# Fitting a minibinder to a blue copper protein

How can a small protein cover exposed aromatic rings while satisfying the charges around them? That is the problem posed by this site on a blue (type 1) copper domain-containing protein from Gammaproteobacteria, where tryptophan and tyrosine share a loop-rich surface with acidic and basic side chains.

Target sequence: MPNKSRARFITSIFILAFSFGVAQAGEHEIGMAGWEFNPAELTITAGETVVWYNDDDTNHDIAFEIEFENAPTLEKPHKVRSTKRYAMTFNQPGIYRYTCKIHRDYDMKGVIIVKEADK

Starting 87-residue binder: SKELDEKLNKLDDLVSPVVPPPGLEKDAKKRKERIDRYVAEFEEIAKEVLASDDPKARAAAEQLIADFEVRKKKAEESLKKLEAAQQ

Predicted complex (target, then binder):
Amino acid sequence: MPNKSRARFITSIFILAFSFGVAQAGEHEIGMAGWEFNPAELTITAGETVVWYNDDDTNHDIAFEIEFENAPTLEKPHKVRSTKRYAMTFNQPGIYRYTCKIHRDYDMKGVIIVKEADK
Amino acid sequence: SKELDEKLNKLDDLVSPVVPPPGLEKDAKKRKERIDRYVAEFEEIAKEVLASDDPKARAAAEQLIADFEVRKKKAEESLKKLEAAQQ
């Protein structure tokens, strides 16, 4: 008869990683619901992070109109499945226009306005 | 293969926009043109995947075809209602 291992309860270190307890200062959320980005226009400060959350029951994607850093583009969009999140940190001031390529016929687009950090 | 995976991803992306939420598209002619374009694109890519030597890719395409047919029927019904309202 095979003996079962009793060491099945490997403590997940992931608990500590998620419970960082750090306020996510400089983190902004954009909802994807009704085939829109909510808000469609978001102003942030350089070094801040944007988190997209897909609250629709379909896939969306994020595709920026210009190339910068490692951002997804129209040629290589980043798919965000229903209930999933995607995060980007914007390090350079500028105006960053993007779209959901899947739903671009329905004008599903947004803009991130990144201002210089305070001195 | 990477090429077939990209084609399956494109098929998956076409399933949604063929039937938009109510009120998001108001022009019956424009909606018909979009439906016809999505159907043509979907059918072209699906034919390519079904002709492949990859049985997993073919099975995935068959599932997406079934999903798309359901949505296509909904899109045609929605278009009919829109056309009637705009007479």

Every structure and effect on binding here is a computer prediction, not a measurement. Each variant is made from the best design so far and compared with it. Residues belong to the binder unless identified as the target's.

## 1. P17F

P17, in helix 1, rests on the target's H103 and hydrogen-bonds through its backbone to target Y106. What does phenylalanine do here?

Predicted affinity decreases, so proline stays. F17 trades both contacts for one with target I102, and neighboring S16 rearranges its hydrogen bonds, suggesting that the ring shifts the local fit.

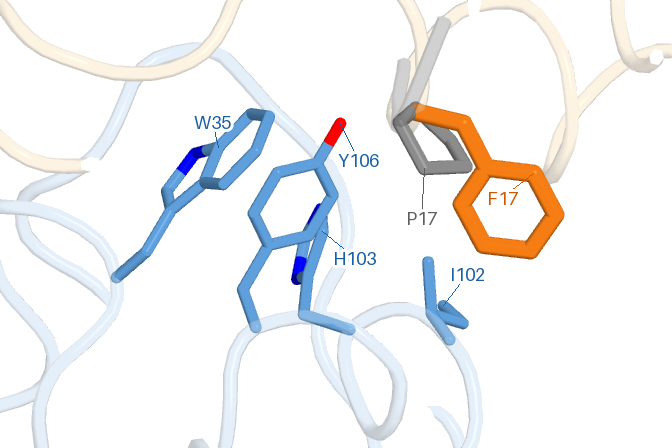
P17F beside target W35, I102, H103 and Y106, with the old side chain gray, the new one orange and target residues blue. Here and below, any dashes link polar atoms that lie close in one sampled model; some don't hold up in repeat predictions, and the text doesn't count them.

## 2. D12N, E25W and R37P

D12 in helix 1 bonds with target N59, K79 and R81, loop residue E25 touches target Y106, and R37 in helix 2 pairs with target D105. What if they become asparagine, tryptophan and proline?

The variant is predicted to bind far more weakly and cannot be placed reliably. Lost charges or a proline-disrupted helix could be responsible.

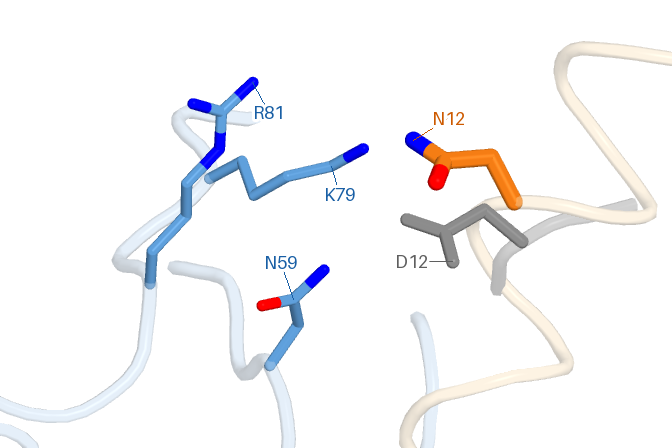
D12N with target N59, K79 and R81.

## 3. E25F

E25 lies against the target's Y106. How does phenylalanine fare beside that ring?

Predicted affinity decreases sharply. F25 still touches the tyrosine, so the contacts do not explain the drop.

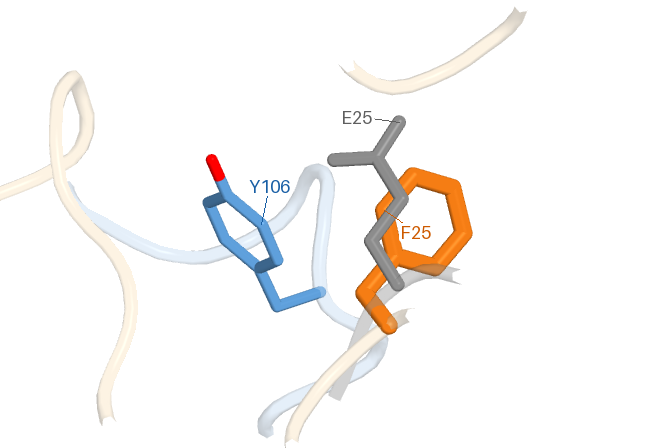
E25F beside target Y106.

## 4. L24W

Loop residue L24 touches both W35 and Y106 of the target. What happens with tryptophan?

Binding is predicted to be weaker. W24 meets target Y106 and D107, but both it and P20 lose target W35, and D12 loses its salt bridge to target K79. The larger ring probably displaces the loop.

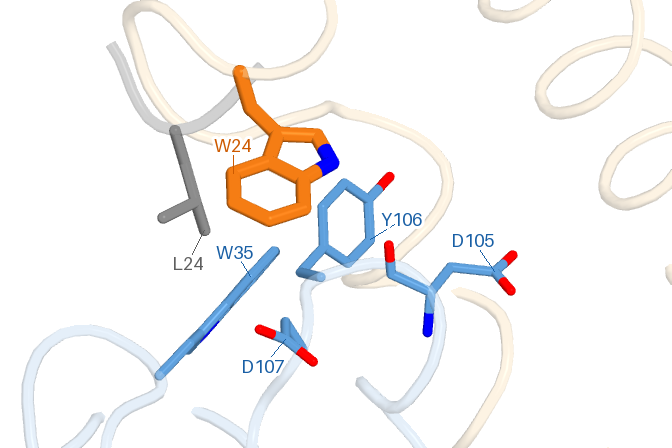
L24W among target W35, D105, Y106 and D107.

## 5. E62K

E62, in helix 3, has no lasting contact with the target. Does reversing its charge matter?

Predicted affinity increases, and E62K is carried forward. K62 makes no stable contact either, so the effect is presumably indirect. P21 gains target G34, P17 eases off target H103, and S16 exchanges hydrogen bonds to target T58 and H103 for one to the backbone of target N59.

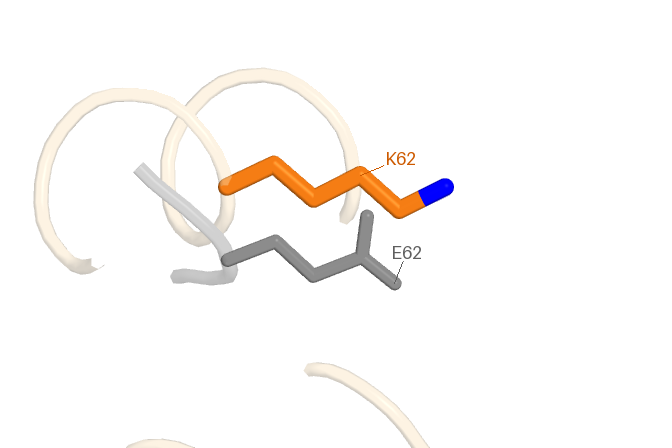
E62K, with no target residue near enough to draw.

## 6. R37K

R37 forms a salt bridge with the target's D105. What changes if lysine supplies the charge?

The variant is predicted to bind more weakly. The bridge survives, so perhaps arginine's broad, flat tip suits the carboxylate better than lysine's single amine.

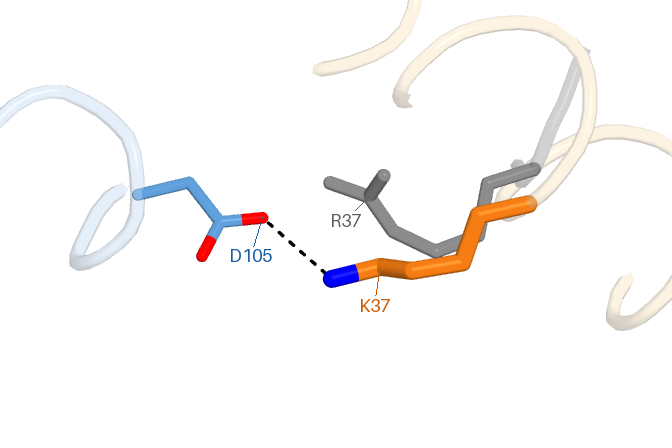
R37K with target D105.

## 7. V19F

V19, in the loop, only grazes the target's W35. What does phenylalanine bring?

Binding is predicted to be tighter, and V19F is kept. F19 also just brushes the tryptophan, but S16 now lies against target W35 and T58 and moves its hydrogen bond from target N59 to H103. The ring may act by reseating the loop.

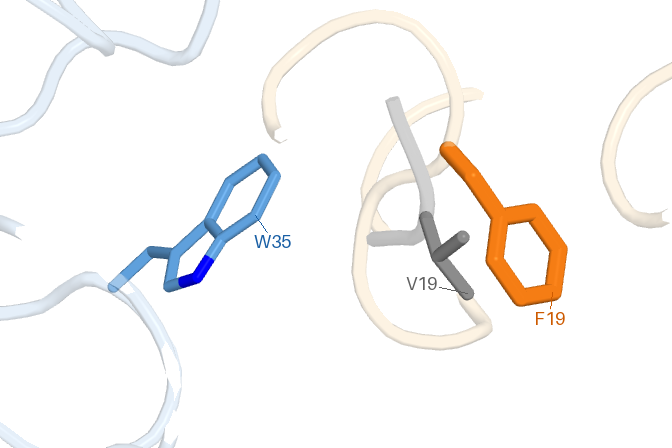
V19F near target W35.

## 8. S16N

S16, in helix 1, now sits among the target's W35, T58 and H103. How does asparagine, also polar, compare?

Predicted affinity decreases steeply, and no dependable binding arrangement emerges. The space probably takes a small hydroxyl but not a bulkier amide.

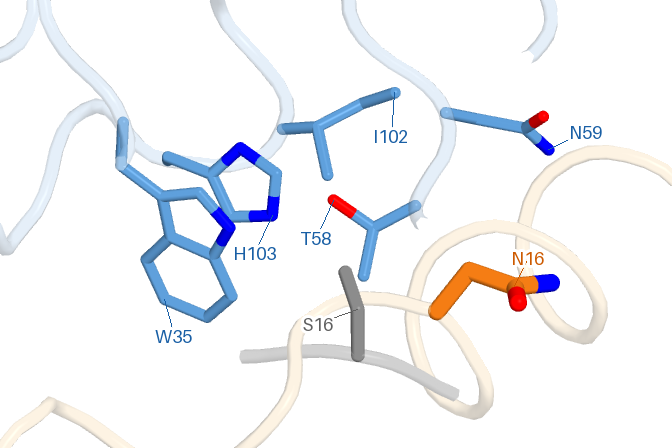
S16N laid onto the earlier design's pose, with target W35, T58, N59, I102 and H103.

## 9. P17L, R31L and I35K

P17 lies by the target's H103 and Y106, while R31 and I35 in helix 2 make no regular contact. What follows from two leucines and a lysine?

Predicted affinity increases, and all three replacements are kept. L17 covers target I102, H103 and Y106, L31 skims that tyrosine, and K35 stays clear. S16 leaves target W35, gains target N59 and now bonds to target H103 through its own backbone. Added nonpolar contact may help, but no single replacement can be credited.

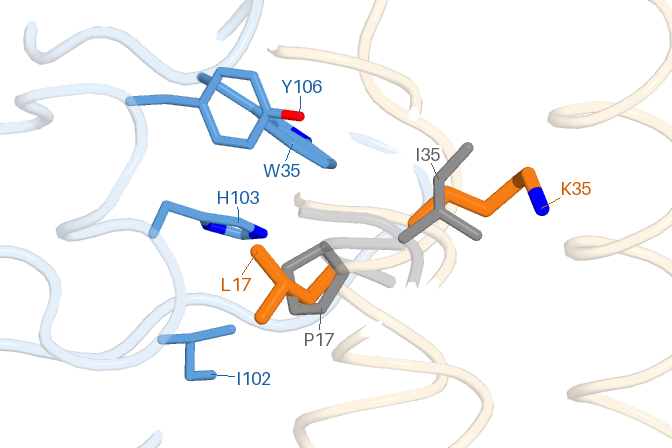
P17L and I35K with target W35, I102, H103 and Y106.

## 10. D13N

D13, in helix 1, forms a salt bridge with target K79 and leans on target I102. What if it becomes neutral asparagine?

Predicted affinity is essentially unchanged, and aspartate stays. N13 keeps the packing and hydrogen-bonds to the lysine, which suggests the charge is dispensable.

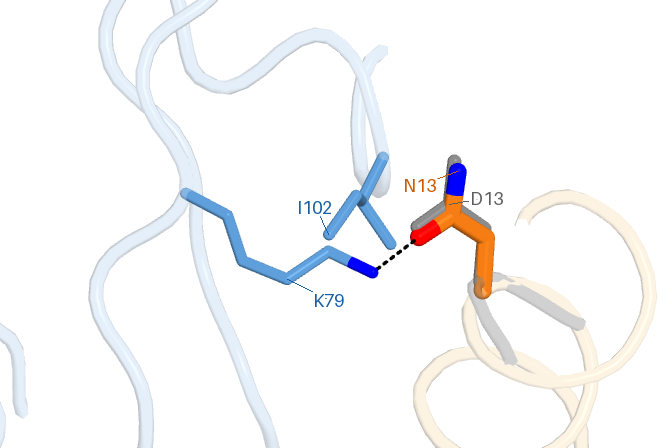
D13N with target K79 and I102.

## 11. P20W

Loop residue P20 nestles against the target's W35 and Y106. How does tryptophan do in its place?

This variant is predicted to bind more weakly. W20 touches both rings and L31 settles onto target Y106, so lost contacts are not the explanation. Proline's rigidity may be what counts.

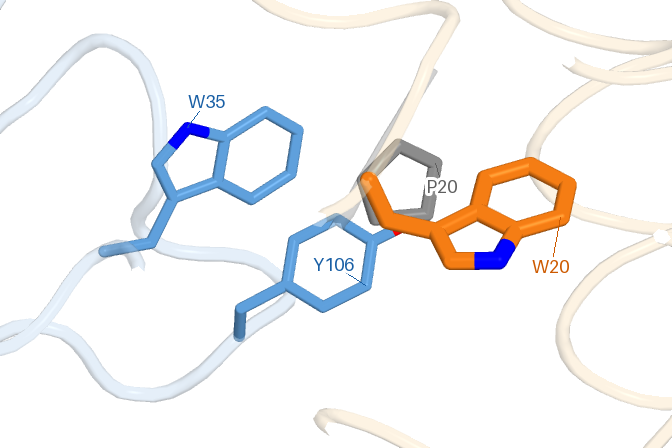
P20W beside target W35 and Y106.

## 12. L24I, R34W and R71Y

L24 touches target W35 and Y106. R34, in helix 2, contacts target Y106 and bonds to the backbone of target D105, while R71, in helix 3, pairs with target D57. What do isoleucine, tryptophan and tyrosine do here?

Predicted affinity decreases greatly, leaving the binder's placement uncertain. Removing two arginines that face aspartates is a plausible cause, though the effects cannot be separated.

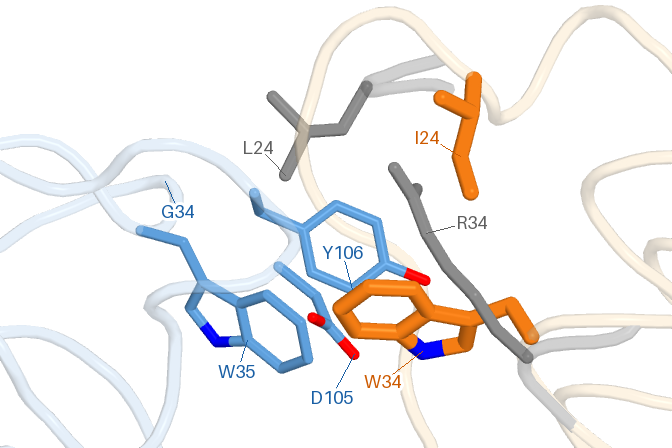
R34W and L24I laid onto the earlier design's pose, with target G34, W35, D105 and Y106.

## 13. D13E

D13 still meets the target's K79 and I102. What about the same charge on a longer side chain?

Weaker binding is predicted. E13 keeps the packing but loses the salt bridge and approaches the target's negative D61. Given the asparagine result, length seems to matter more than charge.

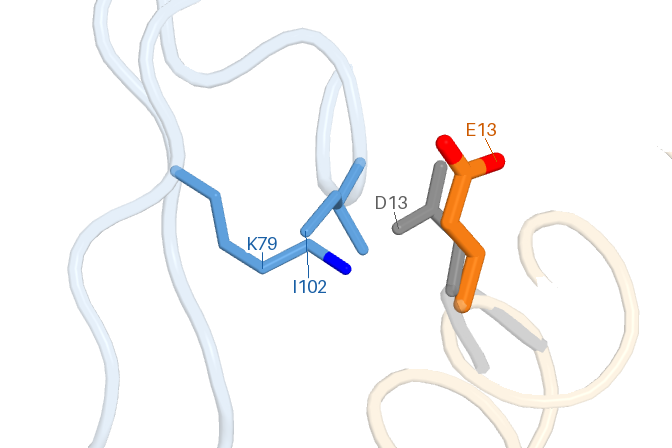
D13E with target K79 and I102.

## 14. L17S

L17 spans the target's I102, H103 and Y106. What happens with small, polar serine?

Predicted affinity holds about level, and leucine stays. S17 hydrogen-bonds to the backbone of target I102, which may offset the lost packing.

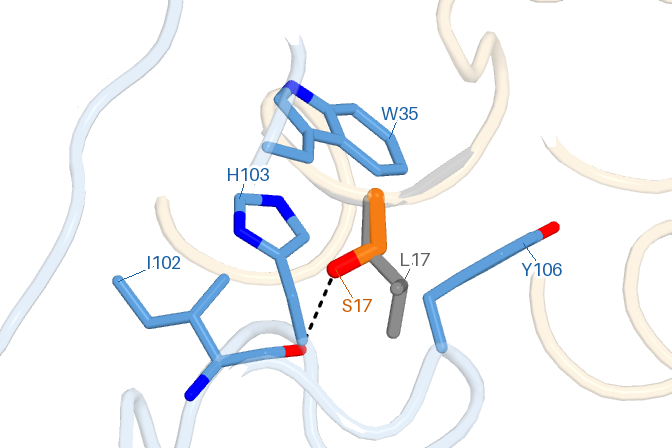
L17S among target W35, I102, H103 and Y106.

## 15. D12K, D13Q and F19L

D12 pairs with target K79 and R81, D13 shares that lysine, and F19 brushes target W35. How do lysine, glutamine and leucine compare?

The variant is predicted to bind much more weakly. The salt bridges vanish, N9 loses its hydrogen bond to target K79, and S16 loosens, while L19 remains marginal. K12 may be repelled by the basic patch, though it is not tested alone.

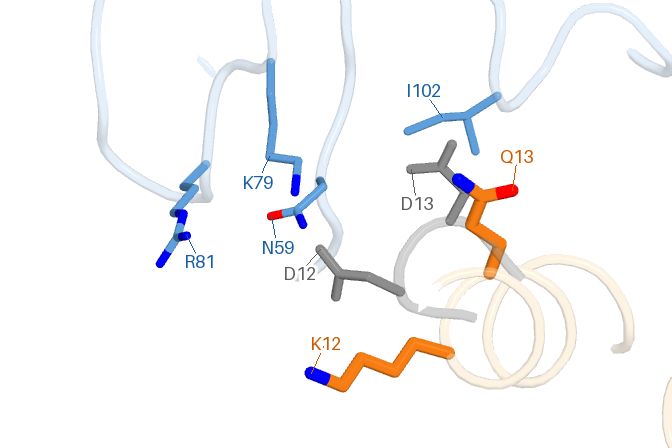
D12K and D13Q with target N59, K79, R81 and I102.

## 16. F19Y

F19 scarcely reaches the target's W35. Does adding a hydroxyl make a difference?

Predicted affinity is about the same, so phenylalanine remains. Y19 is equally peripheral, and its hydroxyl probably faces water.

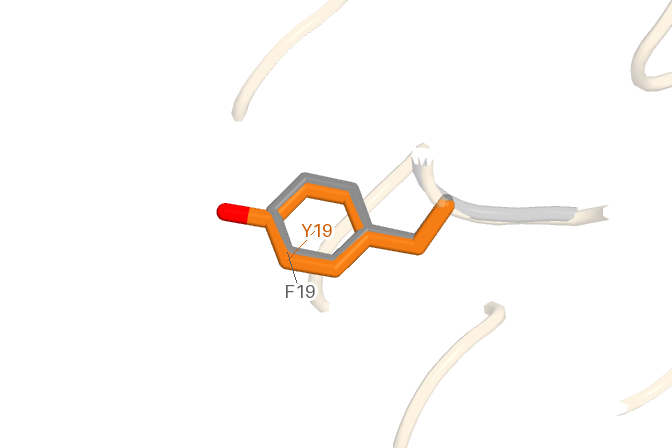
F19Y, with no target residue close enough to show.

## 17. D12A, L24F and R34I

D12 bonds with target N59, K79 and R81, L24 touches target W35 and Y106, and R34 bonds to target D105. What if they become alanine, phenylalanine and isoleucine?

Predicted affinity shows a large decrease. F24 and I34 keep their packing, but the polar bonds at positions 12 and 34 disappear, and N9 and D13 release target K79. Those losses together probably outweigh new packing by Y38.

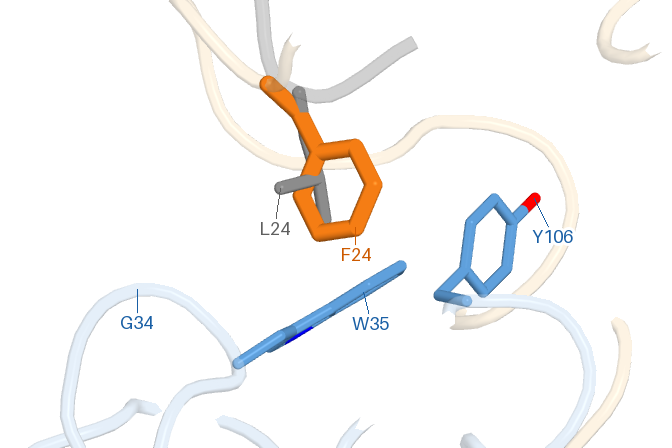
L24F with target G34, W35 and Y106.

## 18. Y38K

Y38, in helix 2, hydrogen-bonds to the target's D105. How does lysine fare near this acid?

Binding is predicted to weaken. K38 finds no stable partner, D12 and R34 lose hydrogen bonds, and L17 leaves target H103. The tyrosine may brace the wider interface.

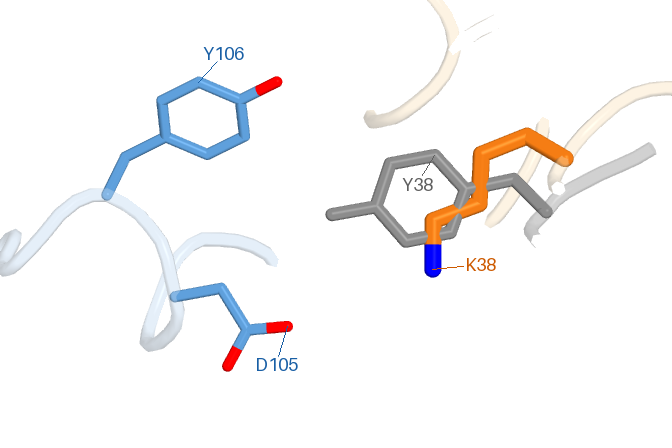
Y38K near target D105 and Y106.

## What this target wants

The best design overall carries P17L, V19F, R31L, I35K and E62K. It is predicted to bind far more tightly than the start, through a confidently modelled interface.

Final sequence: SKELDEKLNKLDDLVSLVFPPPGLEKDAKKLKERKDRYVAEFEEIAKEVLASDDPKARAAAKQLIADFEVRKKKAEESLKKLEAAQQ

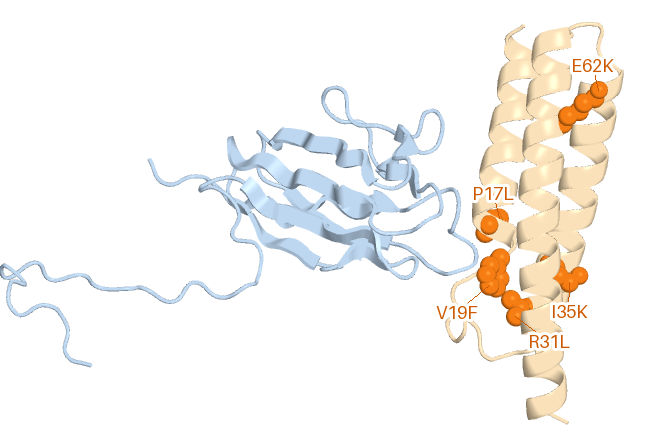
The final complex, with the target pale blue, the binder pale orange and side chains that differ from the start as orange spheres.

In helix 1, the predictions favor aspartate at 12 facing the target's K79 and R81, although that position changes only alongside others. N9 and a short aspartate or asparagine at 13 support it. Position 16 favors small serine, while 17 accepts leucine or serine.

In the loop, P20, P21 and L24 cover the target's W35 and Y106 with compact nonpolar side chains. Phenylalanine or tyrosine suits 19, and glutamate is preferred at 25. The target's acids are met by R34, R37 and Y38 around its D105 and by R71 at its D57. Away from the interface, lysine is favored at 62.

The predictions argue against large aromatic rings at 17, 20, 24 and 25, longer side chains at 13 and 16, lysine at 37 or 38, and removing several polar bonds at once.